The target is the chaperone NapD from Zooshikella.

Target sequence: MPSCNADSLPHFSSIIIYCLPDKNKQVIPALQSQAGTEVYSTDGKGKIIALLESPDYSSLMSSLKTFSHLPFVISCQLVFHYAADNEVAHEFFEKSLH

Starting nanobody, numbered sequentially along the chain: QVQLQESGGGLVQPGGSLRLSCAASGFTPNIFEDRWYRQAPGEEREFVAFILSRSGRTNYADSVKGRFTISRDNGKNTLYLQMNSLKPEDTAVYFCVAFDVLSGPSWGQGTQVTVSS

Backbone model:
């Protein structure tokens, strides 16, 4: 069933996920299984960089909550967020949903 | 830091075509999206098109849809805008921008496109 608000362009957010260093390999597949999530890079020691595509801000917040509750995840930091047709709106600070 | 250089602008008659290029140099592996914007004198900067780096998915402003095509050659780190069926309303300075997942946007200097008879 298609979305009722198909008029708007998607939102893109870059996120840094911090996890237990010895669990880096287990967290990456868990992130990759989340809708709209693409892992860009990792230091292999608990810092993972991902891009999230969301239909709106509410969906972004829900996804961040999901990420912060994944096993072995310590925190999630939103780096920047913008809608696809806008200039980059702002830089961010760490966001932890507990 | 990525650096961008546009080229390919110029004077063209209505109905003509131009292909703009935007060459990227420097560190690019975290670029997730490239866009074209344009700005006519006295106007605000206007979105033209975007392309996502990994999937290749594109989108266009309604005013250019069907006439302009954005593309990217990842091997050359070069973004393109093929502009067909050009109209006087397309006259503007065209800018490329690349979005890095960590540092945000980097803008080119712009290239002038003028469509007139």
């Amino acid at each position: 069933m298609p979305s009722c608000n198909a008029d708007s362009l998607p939102h893109f957010s870059s996120i840094i996920i911090y996890c237990l260093p010895d669990k880096n390999k287990q967290v990456i597949p868990a992130l990759q299984s989340q809708a709209g999530t693409e892992v860009y890079s990792t230091d292999g020691k608990g810092k993972i960089i991902a891009l999230l595509e969301s239909p709106d801000y509410s969906s972004l917040m829900s996804s961040l909550k999901t990420f912060s509750h994944l096993p072995f995840v310590i925190s999630c930091q939103l780096v920047f967020h913008y809608a696809a047709d806008n200039e980059v709106a702002h830089e961010f600070f760490e966001k932890s949903l507990h | 830091q990525v650096q961008l250089q546009e080229s390919g602008g110029g004077l063209v008659q209505p109905g003509g075509s131009l292909r703009l290029s935007c060459a990227a140099s420097g560190f690019t592996p975290n670029i997730f999206e490239d866009r074209w914007y344009r700005q006519a004198p006295g106007e605000e900067r206007e979105f033209v098109a975007f392309i996502l780096s990994r999937s290749g998915r594109t989108n266009y402003a309604d005013s250019v849809k069907g006439r302009f095509t954005i593309s990217r050659d990842n091997g050359k780190n070069t973004l393109y805008l093929q502009m067909n069926s050009l109209k006087p309303e397309d006259t503007a300075v065209y800018f490329c921008v690349a979005f890095d997942v960590l540092s945000g946007p980097s803008w080119g200097q712009g290239t002038q496109v003028t469509v007139s008879s």

All structures and binding changes described here are computational predictions, not experimental observations.

## Positions 54 and 105

What happens if the nanobody changes arginine 54 to histidine and proline 105 to arginine?

Prediction: The variant is predicted to bind worse. In CDR2, Arg54 forms a salt bridge with NapD's Glu38 and a hydrogen bond to the backbone of its Tyr40, while Pro105 in CDR3 has no steady contact. The variant cannot be placed reliably. Shorter, mostly neutral histidine may lose the salt bridge, though either change could be responsible. The starting design remains the template, the best design so far, on which each variant is built.

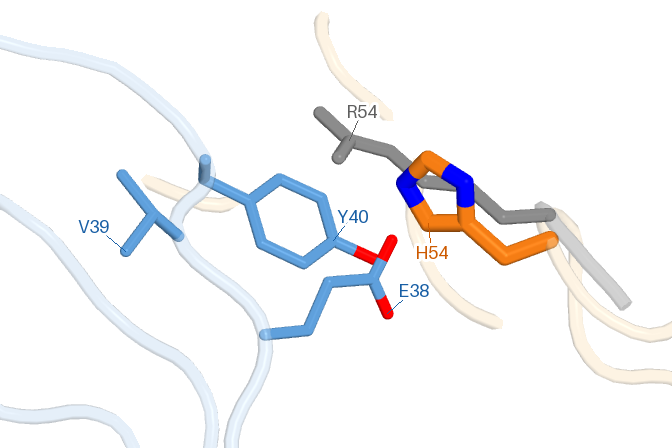
Arginine 54 to histidine, overlaid on the template's pose, with the old side chain gray, the new one orange and NapD's Glu38, Val39 and Tyr40 blue. The close-ups each come from a single predicted structure, whose polar contacts are dashed; the discussion ignores those that don't recur across predictions.

## Valine at 50

How does the nanobody respond to changing phenylalanine 50 to valine?

Prediction: Predicted affinity decreases. The Phe50 ring in CDR2 rests against NapD's Ala84. No dependable pose emerges with valine, which may be too short to cover that spot.

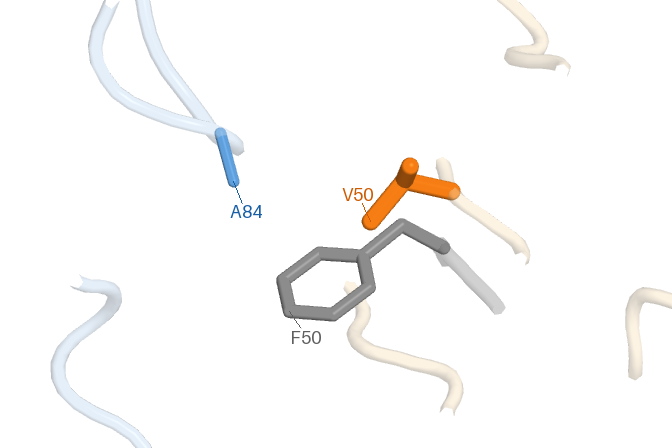
Phenylalanine 50 to valine, beside NapD's Ala84.

## Leucine at 50

What about phenylalanine 50 to leucine?

Prediction: This variant is also predicted to bind worse, and its placement is uncertain. Leucine is hydrophobic and longer than valine, so the contact with NapD's Ala84 seems to need a ring's size or flatness.

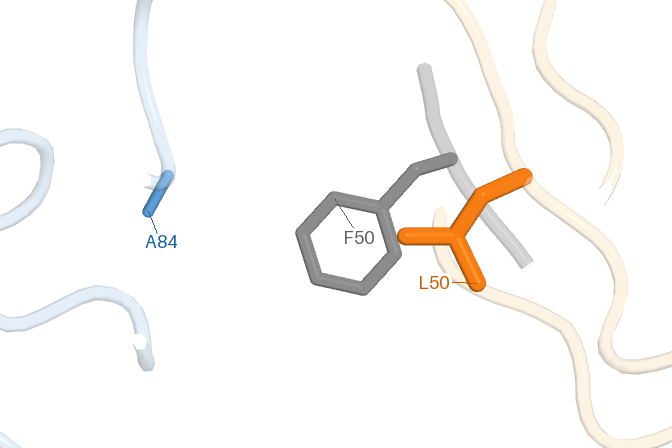
Phenylalanine 50 to leucine, beside NapD's Ala84.

## Positions 32 and 52

What follows from changing phenylalanine 32 to leucine and leucine 52 to aspartate?

Prediction: Predicted affinity decreases sharply. Phe32 in CDR1 nestles among NapD's Phe12, Tyr40, Leu51, Phe80 and Tyr82, and Leu52 in CDR2 also touches that Phe12. The variant has no clear pose. Shrinking the ring and bringing a charge to this oily patch could both be costly.

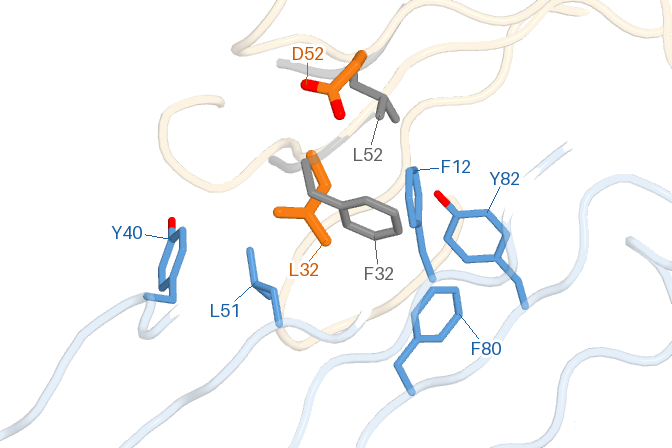
Phenylalanine 32 to leucine and leucine 52 to aspartate, with NapD's Phe12, Tyr40, Leu51, Phe80 and Tyr82.

## Positions 54 and 101

How does arginine 54 to asparagine fare together with valine 101 to proline?

Prediction: The pair is predicted to bind worse. Val101 in CDR3 leans on NapD's Tyr40 and makes a backbone hydrogen bond to its Ser14. Proline lacks a backbone NH and might disrupt that bond, while asparagine cannot replace Arg54's salt bridge. With no reliable pose, both explanations are tentative.

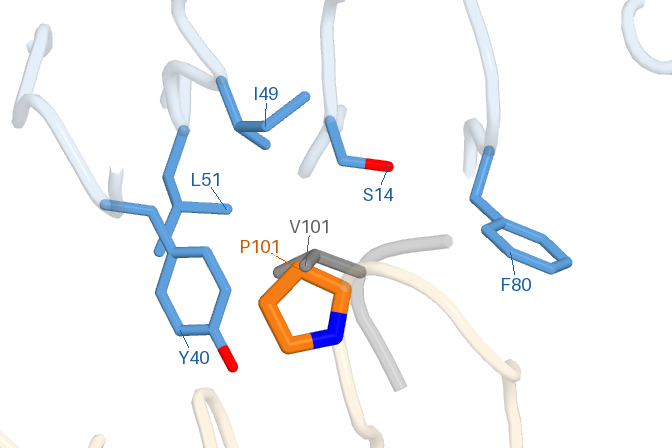
Valine 101 to proline, near NapD's Ser14, Tyr40, Ile49, Leu51 and Phe80.

## Glutamate at 101

What does valine 101 to glutamate do?

Prediction: The variant is predicted to bind much worse, and it finds no settled position. Valine sits against NapD's Tyr40 in largely hydrophobic surroundings, where a carboxylate would probably shed water without finding a compensating charge.

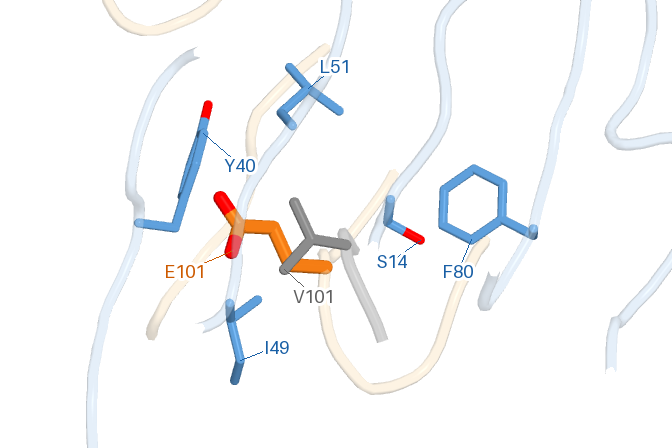
Valine 101 to glutamate, overlaid on the template's pose near NapD's Ser14, Tyr40, Ile49, Leu51 and Phe80.

## Positions 52 and 100

What comes of changing leucine 52 to glutamine and aspartate 100 to proline?

Prediction: Predicted affinity decreases. Leu52 contacts NapD's Phe12, whereas Asp100 only grazes its Phe80. The new pose is uncertain. Polar glutamine may suit the ring less well, or proline may bend CDR3 unfavorably.

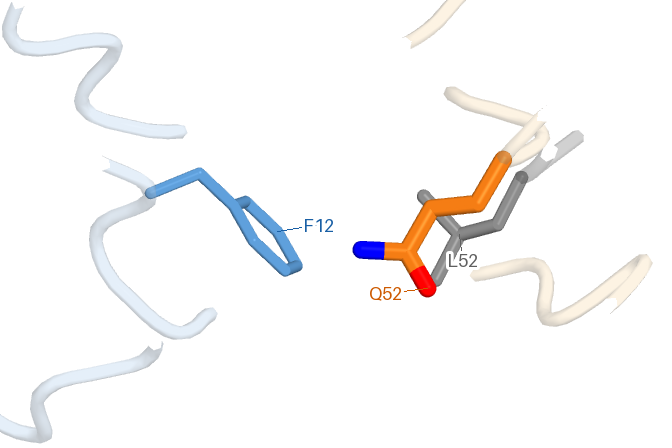
Leucine 52 to glutamine, beside NapD's Phe12.

## Aspartate at 33

Does changing glutamate 33 to aspartate matter?

Prediction: The nanobody is predicted to bind worse. Glu33 in CDR1 hydrogen bonds to NapD's Tyr82, and the variant yields no trustworthy pose. Aspartate keeps the charge but is one carbon shorter, which suggests that reach matters here.

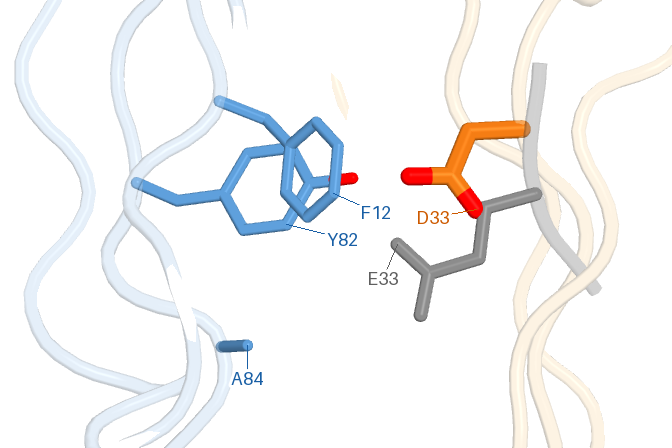
Glutamate 33 to aspartate, with NapD's Phe12, Tyr82 and Ala84.

## Positions 101 and 103

What is the effect of valine 101 to leucine with serine 103 to arginine?

Prediction: Predicted affinity increases. Leu101 keeps valine's backbone hydrogen bond to NapD's Ser14 and its contact with Tyr40, and now also presses against the target's Ser14, Ile49 and Leu51. Arg103 just brushes NapD's Phe80, where serine had no steady partner, and the nanobody's Phe50 gains contact with NapD's Phe12.

Fuller hydrophobic packing by leucine is a plausible cause, although the changes are not tested separately. Both enter the template.

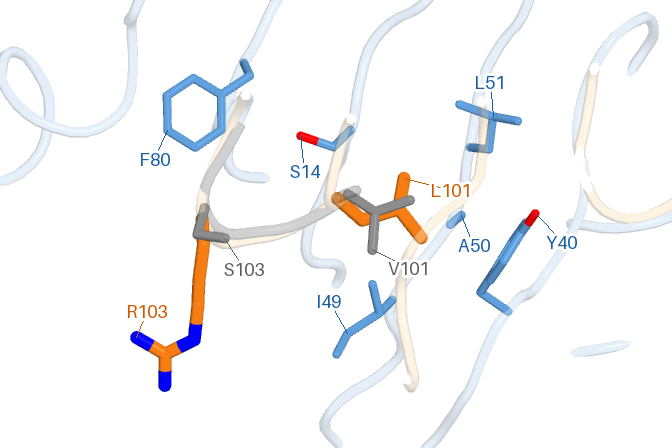
Valine 101 to leucine and serine 103 to arginine, with NapD's Ser14, Tyr40, Ile49, Leu51 and Phe80.

## Serine at 105

How does proline 105 to serine affect the nanobody?

Prediction: The variant is predicted to bind better. In the current template, Pro105 only skims NapD's Tyr82 and Ala89. Serine hydrogen bonds to the target's Glu87 through both backbone and side chain, offering an NH and a hydroxyl that proline lacks. This apparently outweighs the nanobody's Arg35 losing its contacts with NapD's Ala83 and Ala84. Ser105 joins the template.

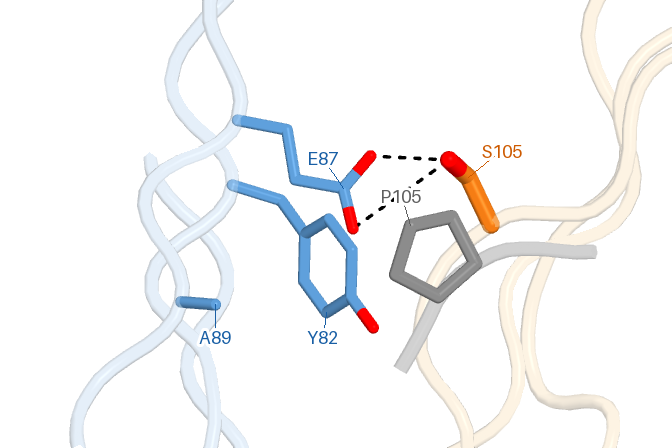
Proline 105 to serine, with NapD's Tyr82, Glu87 and Ala89.

## Positions 33 and 105

What if glutamate 33 to histidine is combined with serine 105 to histidine?

Prediction: Predicted affinity decreases greatly. Glu33 now lies against NapD's Phe12, and Ser105 holds its Glu87. The variant cannot be positioned with confidence. A bulky imidazole might fit poorly at either site.

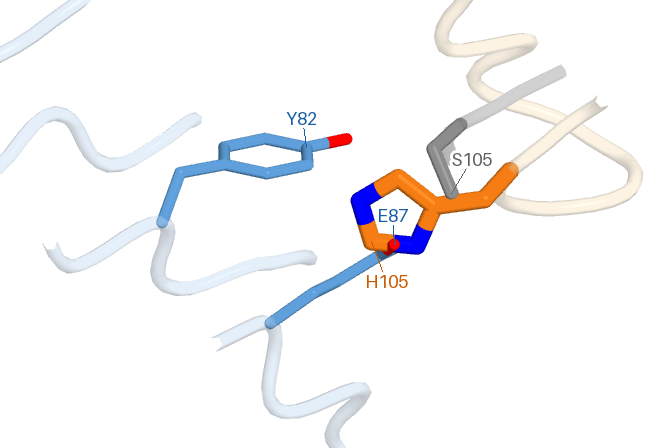
Serine 105 to histidine, overlaid on the template's pose near NapD's Tyr82 and Glu87.

## Positions 53 and 99

Where do serine 53 to isoleucine and phenylalanine 99 to leucine lead?

Prediction: Together they are predicted to bind better. Position 53 in CDR2 has no lasting target contact before or after, and Leu99 in CDR3 touches NapD's Tyr82 just as phenylalanine does. Elsewhere, the nanobody's Arg35 regains its hydrogen bond to the target's Ala83 backbone and framework Phe47 meets the target's Ala84, while Arg54 loses a hydrogen bond to the target's Val39 backbone.

The contacts at the changed positions do not explain the gain, which may reflect a small resettling of the interface. The template takes on both changes.

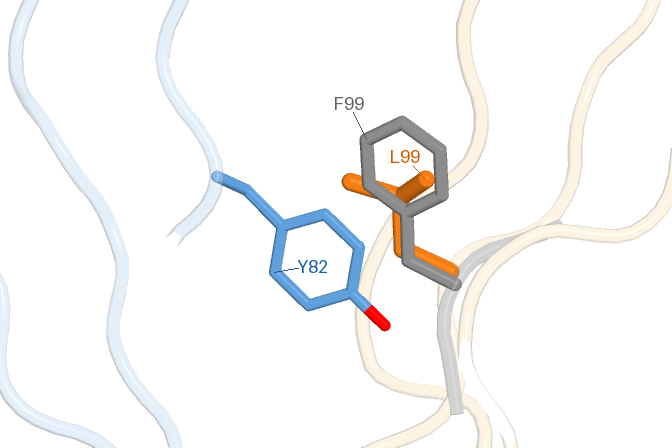
Phenylalanine 99 to leucine, beside NapD's Tyr82.

## Positions 99 and 101

What happens on reverting leucine 99 to phenylalanine and leucine 101 to valine?

Prediction: The variant is predicted to bind far worse. Phe99 still touches NapD's Tyr82. Val101 keeps the backbone hydrogen bond and the Tyr40 contact, but gives up packing with the target's Ser14, Ile49 and Leu51. Arg35 and Phe47 also lose their holds on NapD's Ala83 and Ala84. Since Ile53 and Arg103 are still present, at least one of the two leucines evidently matters.

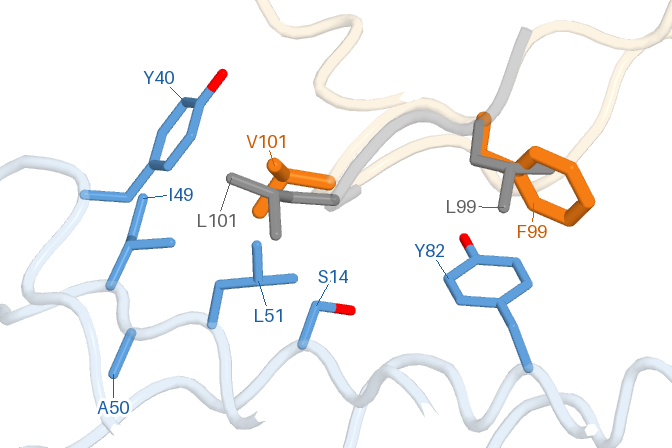
Leucine 99 to phenylalanine and leucine 101 to valine, with NapD's Ser14, Tyr40, Ile49, Leu51 and Tyr82.

## Phenylalanine at 52

How does leucine 52 to phenylalanine turn out?

Prediction: Predicted affinity decreases substantially. The ring keeps leucine's contact with NapD's Phe12 and adds one with its Leu51, but the nanobody's Arg35 and Phe47 let go of the target's Ala83 and Ala84. Extra bulk may nudge the nanobody out of place, so that a local gain costs contacts elsewhere.

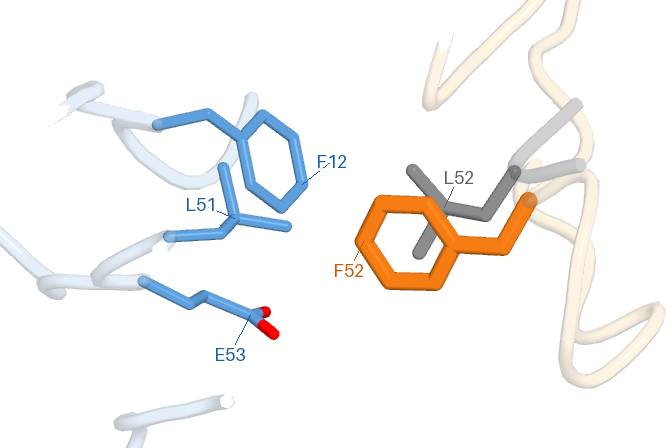
Leucine 52 to phenylalanine, with NapD's Phe12, Leu51 and Glu53.

## Positions 33 and 99

What about glutamate 33 to methionine alongside leucine 99 to tyrosine?

Prediction: This pair is predicted to bind much worse. In the template, Glu33 meets NapD's Phe12 and Leu99 its Tyr82. No reliable pose remains, so it is unclear whether the lost carboxylate, the larger ring or both are responsible.

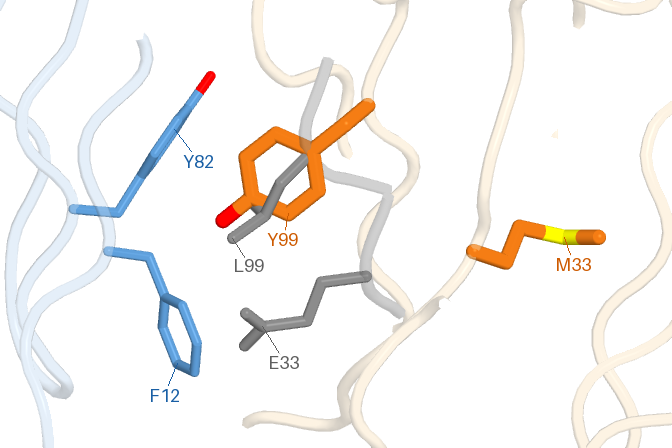
Glutamate 33 to methionine and leucine 99 to tyrosine, overlaid on the template's pose near NapD's Phe12 and Tyr82.

## Positions 32 and 102

How do phenylalanine 32 to leucine and leucine 102 to tyrosine fare?

Prediction: Predicted affinity decreases steeply, and the placement becomes uncertain. Phe32 sits among NapD's Phe12, Tyr40, Leu51 and Tyr82, while Leu102 in CDR3 rests on its Ile16 and Ile49. Leucine may underfill the first site, and tyrosine may crowd the second.

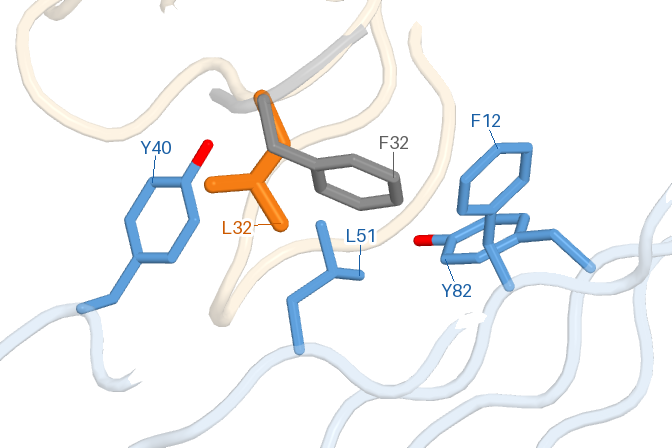
Phenylalanine 32 to leucine, overlaid on the template's pose among NapD's Phe12, Tyr40, Leu51 and Tyr82.

## Position 50 revisited

What does phenylalanine 50 to valine do in the current template?

Prediction: The variant is predicted to bind far worse. Phe50 now lies against NapD's Pro10 and Phe12, whereas valine makes no steady contact and the pose shifts. The nanobody's Glu33 leaves NapD's Phe12, Tyr37 loses a hydrogen bond to the target's Ala84 backbone, and Phe47 trades that Ala84 for Asn86. The ring seems to help seat the whole nanobody.

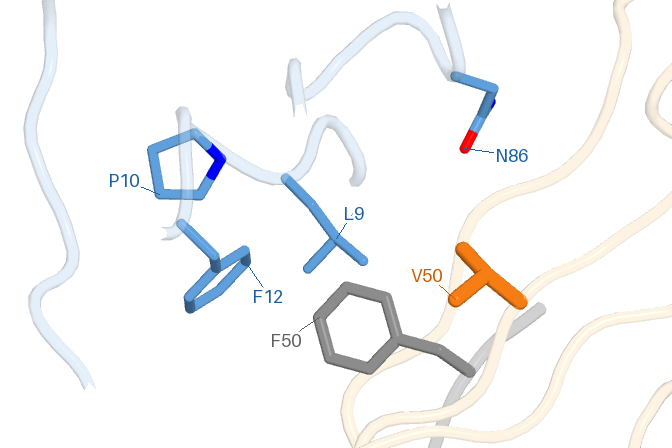
Phenylalanine 50 to valine, with NapD's Leu9, Pro10, Phe12 and Asn86.

## Glycine at 35

What results from changing arginine 35 to glycine?

Prediction: Predicted affinity decreases by a wide margin. Arg35 in CDR1 hydrogen bonds to the backbone of NapD's Ala83, and glycine has no side chain to replace it. The nanobody's Phe47 also parts from NapD's Ala84, and Ser105 loses its hydrogen bonds to the target's Glu87. Arginine probably steadies this side of the interface.

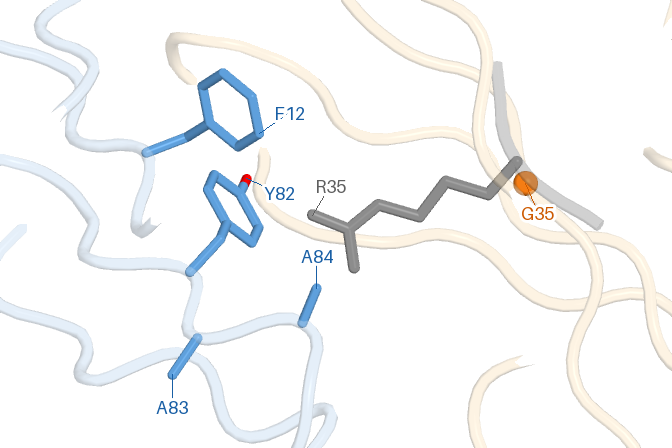
Arginine 35 to glycine, with NapD's Phe12, Tyr82, Ala83 and Ala84.

## Positions 32 and 52 revisited

What if phenylalanine 32 to leucine is paired with leucine 52 to lysine?

Prediction: The nanobody is predicted to bind much worse, with no dependable pose. Both original side chains touch NapD's Phe12. As with aspartate, a charge at 52 may suit that ring poorly, but the accompanying loss of Phe32 could equally explain the result.

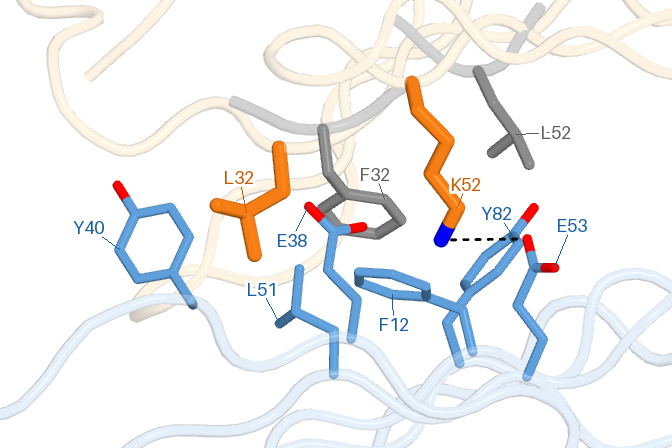
Phenylalanine 32 to leucine and leucine 52 to lysine, with NapD's Phe12, Glu38, Tyr40, Leu51, Glu53 and Tyr82.

## What NapD wants from a binder

The best design carries serine 53 to isoleucine, phenylalanine 99 to leucine, valine 101 to leucine, serine 103 to arginine and proline 105 to serine. It is predicted to bind far better than the starting nanobody, with a confidently modelled interface.

Final sequence: QVQLQESGGGLVQPGGSLRLSCAASGFTPNIFEDRWYRQAPGEEREFVAFILIRSGRTNYADSVKGRFTISRDNGKNTLYLQMNSLKPEDTAVYFCVALDLLRGSSWGQGTQVTVSS

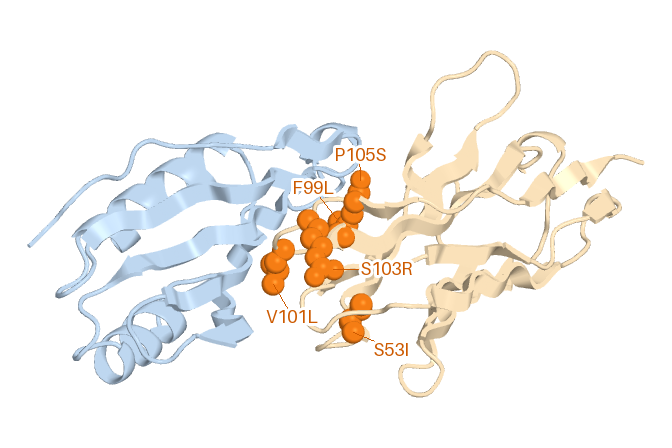
The final complex, with NapD pale blue, the nanobody pale orange and the side chains that differ from the start as orange spheres.

The predictions favor well-fitted hydrophobic side chains against NapD's strands. The nanobody's Phe32 sits among the target's Phe12, Tyr40, Leu51 and Tyr82, though it is never changed alone. Position 50 favors a ring against NapD's Pro10 and Phe12, while position 52 prefers leucine to a ring. In CDR3, leucines at 99, 101 and 102 cover the target's Tyr82, Tyr40, Leu51, Ile49 and Ile16.

Around this core, the predictions favor specific polar partners. These are Arg35 for NapD's Ala83 backbone, a small hydrogen bond donor at 105 for its Glu87, and the backbone of 101 for its Ser14. Arg54 and the untested Arg57 pair with the target's Glu38 and Glu53.

They argue against a negative charge at 101, a shorter side chain at 33, smaller ones at 35 or 50, and extra bulk at 52. Polar or charged residues at 52 also look unfavorable, though that evidence comes only from paired changes.